# Design review: a nanobody against precorrin-8X methylmutase

Target, a bacterial precorrin-8X methylmutase: METIRWNMSPAEIEQESFRRIEAECDLHRTLSAPHWRVARRLIHTTADMHIADTLVFRHDPVSAGLAALRRKAPIFCDSQMLRSGLSLPKLRMLHPGYGPEDLHCYITDPDVVERARAEGHTRALCSAEKARPLLDGGIVLIGNAPLALARIARYILEEGVRPALVVGMPVGFVNVVESKELLGRCPVPQIVLEGRRGGSALAVTTLHAVMESA

Starting nanobody (VHH): QVQLQESGGGLVQPGGSLRLSCAASGFTFSRSVMSWVRQAPGEGREWVSDITPTGDFTFYADSVKGRFTIARDNVKNTLYLLMDSLKSDDTAVYYCARLDTGEVSVRNPFGHWGQGTQVTVSS

The predicted pose of the binder on its target:
Amino acid sequence: METIRWNMSPAEIEQESFRRIEAECDLHRTLSAPHWRVARRLIHTTADMHIADTLVFRHDPVSAGLAALRRKAPIFCDSQMLRSGLSLPKLRMLHPGYGPEDLHCYITDPDVVERARAEGHTRALCSAEKARPLLDGGIVLIGNAPLALARIARYILEEGVRPALVVGMPVGFVNVVESKELLGRCPVPQIVLEGRRGGSALAVTTLHAVMESA
Amino acid sequence: QVQLQESGGGLVQPGGSLRLSCAASGFTFSRSVMSWVRQAPGEGREWVSDITPTGDFTFYADSVKGRFTIARDNVKNTLYLLMDSLKSDDTAVYYCARLDTGEVSVRNPFGHWGQGTQVTVSS
């Protein structure tokens, strides 16, 4: 007999989920709370205990991300799904001036579409190139496109660009692992899911989890 | 060469207080995230608290939140842990650590460590 708990609130479901996750692992004791909040949120979102095994934090990204959010850093998103998933109410808890104009996604911009067509490149690559002026001190969220991540990594390595935080979570089989390895060479704060896994929802969840450490 | 030296441990009754200190040298203390980690007898190491280079952010394990306070003095290159309302479950060796900001993962959660100081809470 299957027993469905129809009367649980969203908050109660979340609390129960975290309790069950903590019963299945010791990560809440061994990771610092800022890192654990990211890990548990990813586990909760995927219902996969093993996703935490691929999670890597480089160069103090939770503290760097919080500092950037408190000064209203621009946020670049590689997809509209990612941009649409970000919560303005949560962002405004870090800086009350956050608005839609601070969440940048260029994937459908006419100049990006035309440049991609003219050069024979992906819109994601051209979108990342349009983002260049935002990257110093900005927050970069990559949930789809490995070429967007790789392009930004090249700006960091070759032009000395310094984002405040890069969330590197492209998903797929082609260029994905390679783009994450290239990001790993960059001396900037970063949160990465190594391997093929990623996605816009996971990148959103990651930034929201960083905000929970405020 | 990185050196971290903890002090201030001892035997205390439940409900008591202690202040741990950690003298740091061999690196730029004021640019480093500093941590306290503890290890109870027969258990793995457990993260306790972090403090950012300027002290703008502090973080605590749920088990100690509200009872412990992390602080730093960047002039004296010293890290502190103020422990109040101590319980028998707080009995452990406490280590000062410089968080390895190069890479943190499930397999490598911490960086350089001190030698530790024993805290014993005994009724």

The site centred on a target strand, Leu55 to Arg58, and the following loop residues His59 and Asp60. It was flanked by the target's helix-and-loop stretch from Leu27 to Arg37 and by the helix carrying Leu66 and Arg70. The binder's CDR3 paired with the strand through backbone hydrogen bonds, CDR2 rested against the Leu66 helix, and framework residues Glu43 and Trp47 engaged target Arg29.

Numbering is sequential along each chain and follows no antibody scheme. Every structure, gain, loss and tie described here was computed, not measured.

## CDR3 and the target strand

The first candidate, Ser105Thr, ranked level with the starting design. Binder Ser105 had only grazed target Leu31 and Leu55, whereas threonine, with its extra methyl group, packed against target Val56. The added contact brought no clear benefit, and the starting design remained the running best.

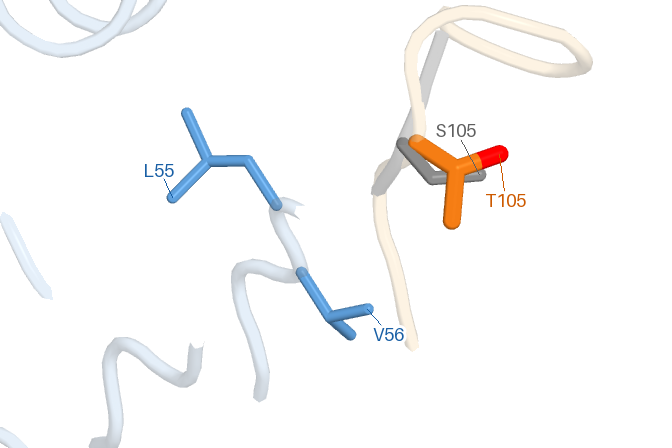
Ser105Thr beside target Leu55 and Val56, with the old side chain in gray, the new one in orange and target residues in blue. These views use one predicted model apiece and draw its polar contacts as dashes; only those that persist from model to model count as bonds in the text.

Gly102Arg left the ranking essentially unchanged. Glycine and arginine both made only glancing contact with target Phe57, Arg58 and His59. There was apparently room for a long, flexible, charged side chain, but it found no partner and was not kept.

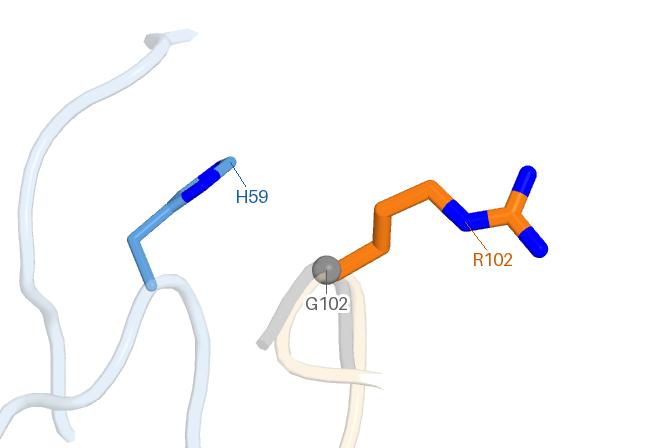
Gly102Arg near target His59.

Val104Thr was expected neither to help nor to hurt, and was set aside. Threonine has nearly the shape of valine, and it preserved both the packing against target His35 and the backbone hydrogen bond to target Phe57. A hydroxyl in place of a methyl seemed to matter little.

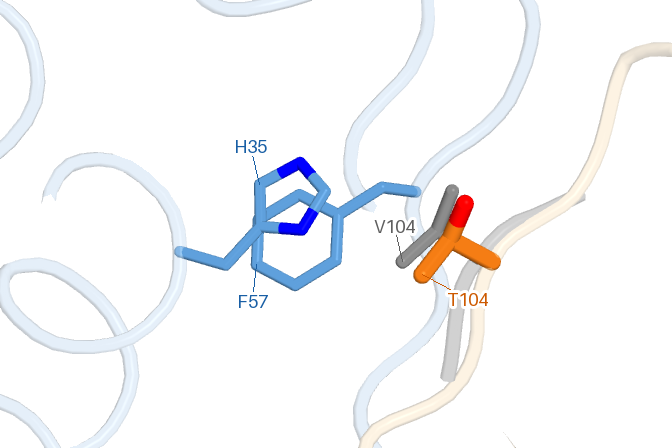
Val104Thr with target His35 and Phe57.

Further along CDR3, Pro109Phe tied with the running best. Proline had brushed target Thr30 and Leu31, while the larger ring lay against target Leu31, Ser32 and His35, and binder Arg107 gained a salt bridge to target Asp53. However, binder Glu46 and Val104 lost their packing against target Arg29 and His35 respectively, and binder Glu103 approached the like-charged target Glu194. Gains and losses may have cancelled, and proline stayed.

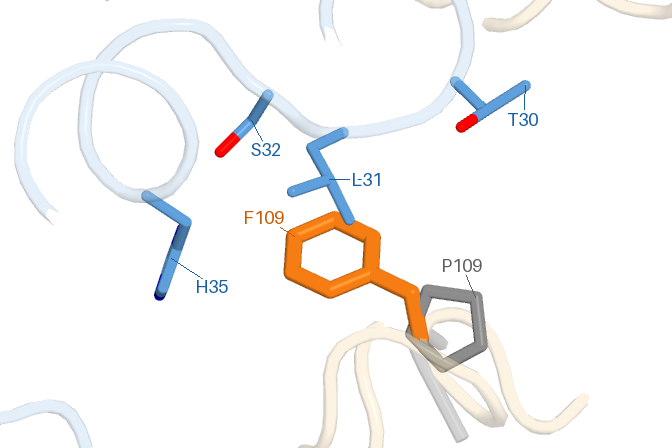
Pro109Phe with target Thr30, Leu31, Ser32 and His35.

## CDR2 and CDR3 across the helices and strand

Phe57Pro/Glu103Ser ranked about the same as the running best and was not carried forward. In CDR2, binder Phe57 had covered target Leu66 and Arg70, whereas proline scarcely reached target Ser63, and binder Phe59 also lost target Leu66. In CDR3, serine still touched target Arg58 but gave up the salt bridge to it and the packing against target Val56. New hydrogen bonds, from binder Thr101 to target His59 and from binder Arg107 to the backbone of target Asp53, may have compensated.

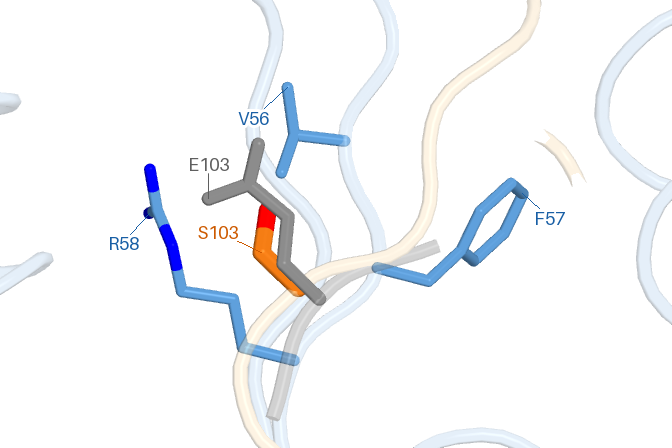
Glu103Ser beside target Val56, Phe57 and Arg58.

Val106Met gave a poorer predicted binder. The CDR3 valine had nestled against target Leu27 and Ala52, and with methionine the complex could not be modelled reliably. This hydrophobic patch may suit a compact side chain better than a long one, and valine was retained.

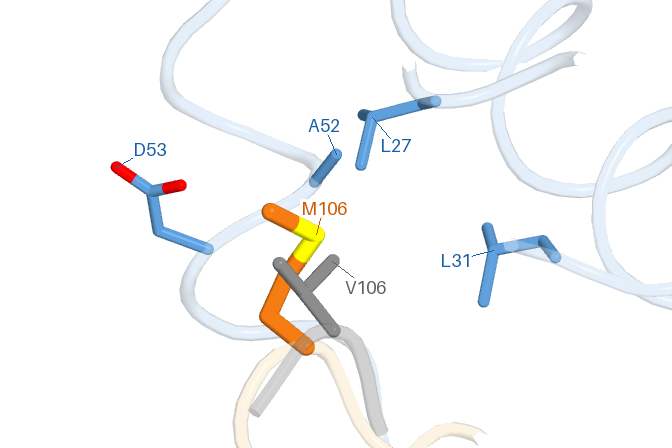
Val106Met with target Leu27, Leu31, Ala52 and Asp53.

## CDR3 from its base to the strand

Leu99Glu ranked higher and became the running best. Leucine, at the base of CDR3, had been in marginal contact with target His35, and glutamate made no consistent contact with the target. Elsewhere, binder Gly102 gained a backbone hydrogen bond to target His59, while packing was lost between binder Trp47 and target Pro34, and between binder Phe59 and target Leu66 and Ser213. The benefit was probably indirect, perhaps a shift in how the loop sat.

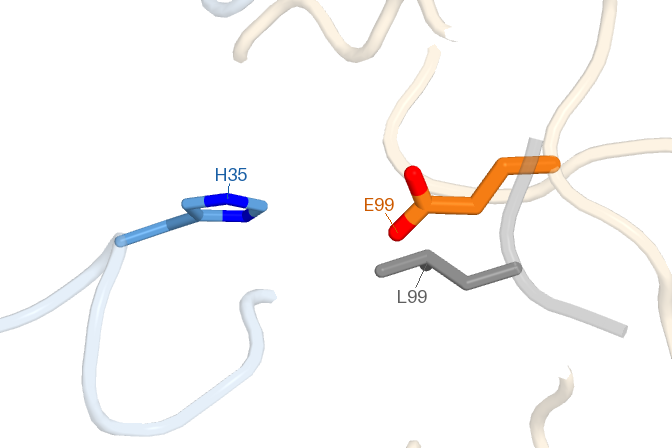
Leu99Glu near target His35.

On that background, Gly102Ile/Val104His ranked far lower. The original residues had hydrogen-bonded through their backbones to target His59 and Phe57, and the candidate had no dependable binding arrangement. Added bulk at either position could have disturbed the pairing, but the two effects could not be separated.

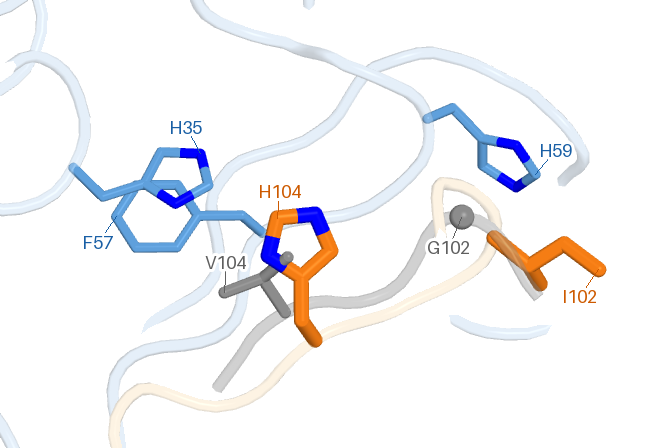
Gly102Ile/Val104His with target His35, Phe57 and His59.

The single change Gly102Tyr was expected to hurt badly. Where glycine had bonded to the backbone of target His59, tyrosine left the nanobody's placement uncertain. Arginine had been tolerated earlier, so size alone was an unlikely explanation. A rigid ring may have been harder to accommodate, or Leu99Glu may have made the position less forgiving.

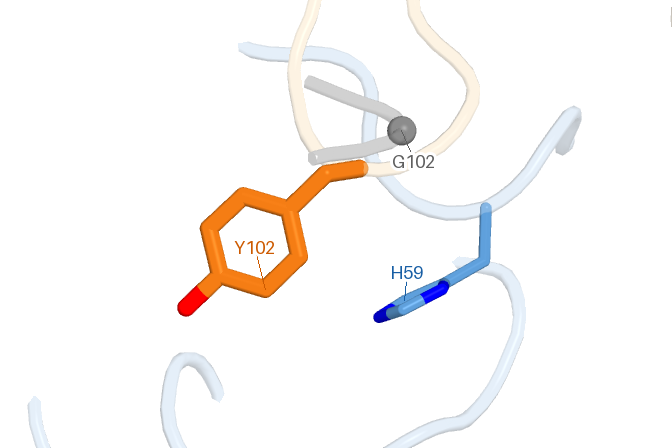
Gly102Tyr beside target His59.

Gly102Leu/Val104Ile was a much poorer predicted binder than the running best. No trustworthy model emerged to show what became of the backbone bonds to target His59 and Phe57, or of the packing against target His35. The result fitted an intolerance of bulky hydrophobic residues at binder position 102, although Val104Ile could have contributed.

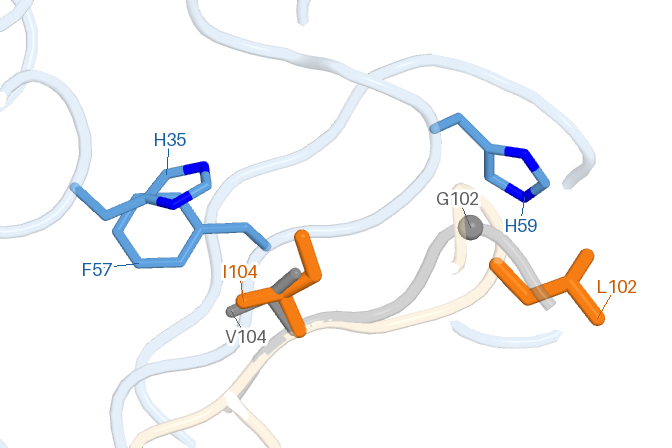
Gly102Leu/Val104Ile with target His35, Phe57 and His59.

With Ser105Val/Val106Ile, the design ranked lower. Binder position 105 went from skimming target Leu31, Leu55 and Val56 to skimming only Leu55. In the running best, binder Val106 sat among target Leu27, Leu31, Ala52 and Leu55 and formed a backbone hydrogen bond with Leu55. Isoleucine kept that packing and reached target Phe57 but lost the bond, and binder Phe110 lost its packing against target Thr30. The larger residue may have pushed the backbone off the strand, though neither change was tested alone.

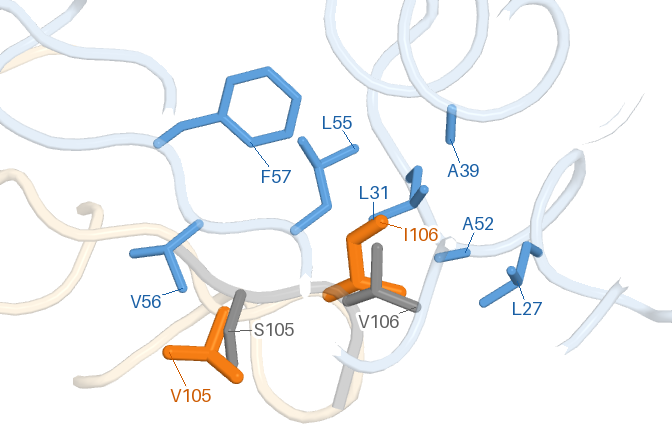
Ser105Val/Val106Ile with target residues including Leu27, Leu31, Ala52, Leu55 and Phe57.

## CDR2 and its CDR3 neighbours

In CDR2, Phe59Met ranked far below the running best, which still carried only Leu99Glu. The binder's phenylalanine had rested on target Pro34, and the methionine candidate could not be placed with confidence. Aromatic rings stack well on proline, and a flexible chain plausibly could not replace that flat surface.

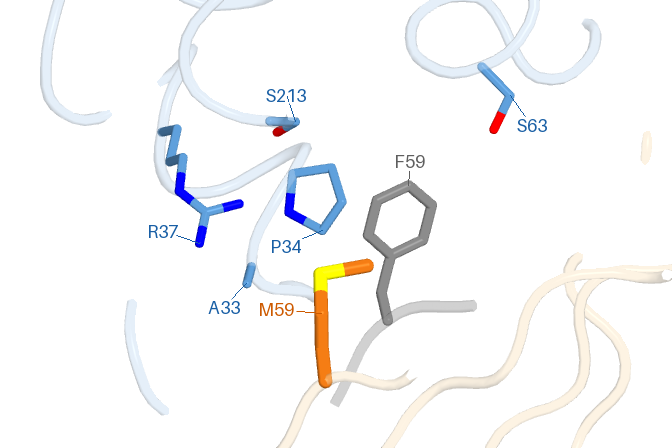
Phe59Met with target Ala33, Pro34, Arg37, Ser63 and Ser213.

Pro53Lys/Ser105Thr produced a better predicted binder, and both changes joined Leu99Glu in the running best. The CDR2 proline had lightly touched target Asp60, while lysine had no stable target contact, so no salt bridge accounted for the gain. Binder Thr105 again turned serine's glancing contacts into packing against target Val56. Ser105Thr had been neutral alone, but that was before Leu99Glu, so the credit could not be assigned to either change.

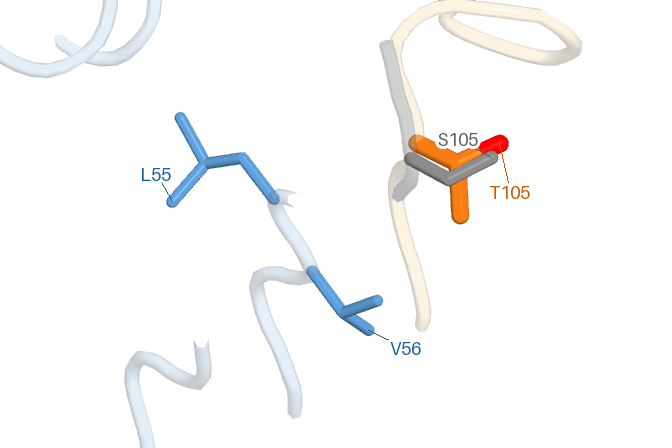
Ser105Thr next to target Leu55 and Val56.

Phe59Ile/Glu103Phe was expected to hurt severely and was dropped. In the running best, binder Phe59 lay against target Pro34 and Leu66, and binder Glu103 packed against target Val56 and Arg58, forming a salt bridge with the latter. The candidate yielded no reliable complex. Loss of that bridge had been tolerated in Phe57Pro/Glu103Ser, which cast suspicion on the missing ring at position 59, but phenylalanine at 103 could also have been responsible.

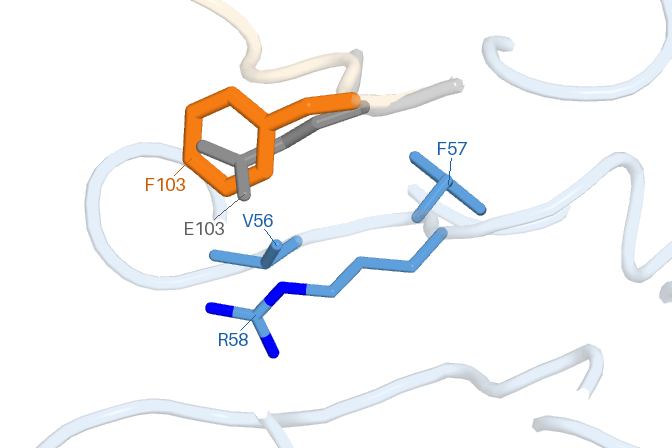
Glu103Phe beside target Val56, Phe57 and Arg58.

## Around target His59 and Asp60

Thr52Ser ranked higher and was carried forward. At this CDR2 position, both residues only just reached target Asp60 and Ser63. Serine kept the hydroxyl and shed a methyl group, but the contacts did not explain the improvement.

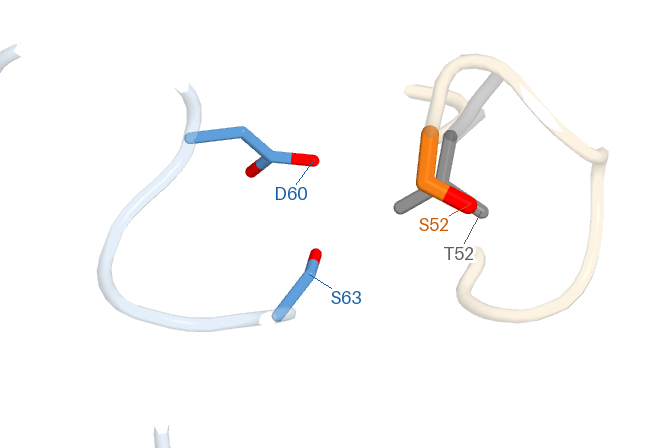
Thr52Ser near target Asp60 and Ser63.

In CDR3, Asp100Asn/Gly102Glu was expected to help, and the pair entered the running best. Binder position 100 had no persistent target contact before or after. Glutamate packed against target His59 in place of glycine's backbone hydrogen bond, while binder Thr101 gained both a backbone bond and packing with that histidine. Binder Glu103 lost its packing against target Arg58. The pair moved a negative charge along the loop and may have improved the fit around target His59, though neither change was isolated.

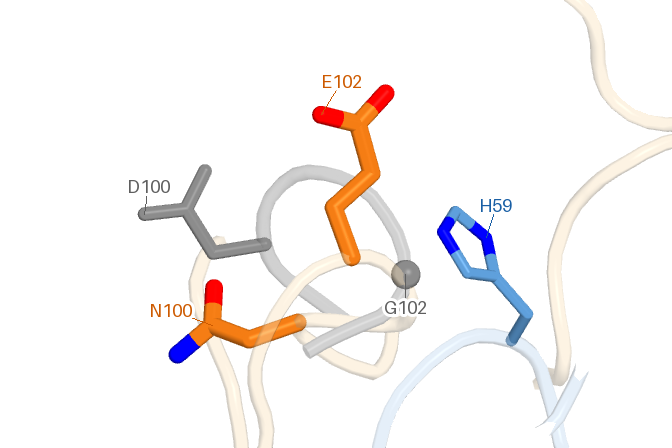
Asp100Asn/Gly102Glu with target His59.

Ser52Asn made no appreciable difference to the ranking, so serine stayed. Asparagine likewise sat at the fringe of target Asp60 and Ser63. Binder Glu99 came near the like-charged target Asp60, and binder Thr101 lost its packing against target His59, without an evident net cost.

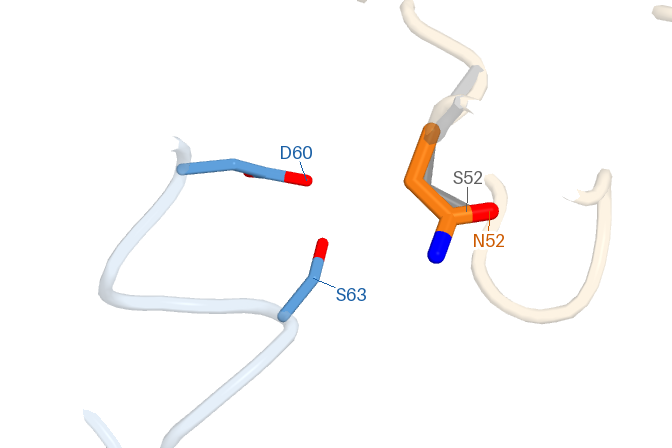
Ser52Asn near target Asp60 and Ser63.

## The whole interface

The best design overall: QVQLQESGGGLVQPGGSLRLSCAASGFTFSRSVMSWVRQAPGEGREWVSDISKTGDFTFYADSVKGRFTIARDNVKNTLYLLMDSLKSDDTAVYYCARENTEEVTVRNPFGHWGQGTQVTVSS

It carried Thr52Ser/Pro53Lys/Leu99Glu/Asp100Asn/Gly102Glu/Ser105Thr, ranked far higher than the starting nanobody and had a confidently predicted interface.

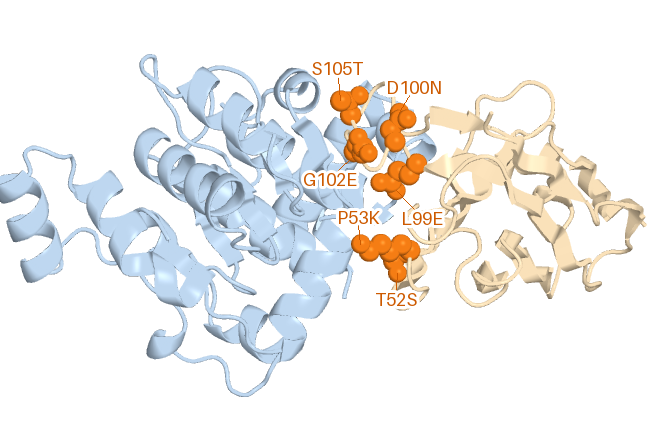
The final complex, with the target in pale blue, the binder in pale orange and the side chains that differ from the start as orange spheres.

The predictions favored a CDR3 that paired with the target backbone, in the final design through binder Thr101 to target His59 and binder Val104 to target Phe57. Position 104 accepted compact, branched valine or threonine, and valine fared best at 106, against target Leu27, Leu31 and Ala52. In CDR2, the predictions favored an aromatic ring at 59, over target Pro34, Leu66 and Ser213.

Binder Trp47 against target Leu31 to Pro34, Glu43 with target Arg29, Val33 on target Asp60 and Arg107 with target Asp53 also supported the modelled interface, but were never varied. Binder Phe57 and Glu103 made contacts too, yet could be replaced together without a net penalty. Like charges remained close between binder Lys65 and target Arg37, and between binder Glu103 and target Glu194.

The predictions argued against replacing binder Phe59 with a non-aromatic residue, lengthening the side chain at 106, or placing bulky hydrophobic or aromatic residues at 102, where glycine and flexible charged residues were accommodated. They favored keeping the central packing intact and using polar residues around it, often at positions that made little direct contact with the target.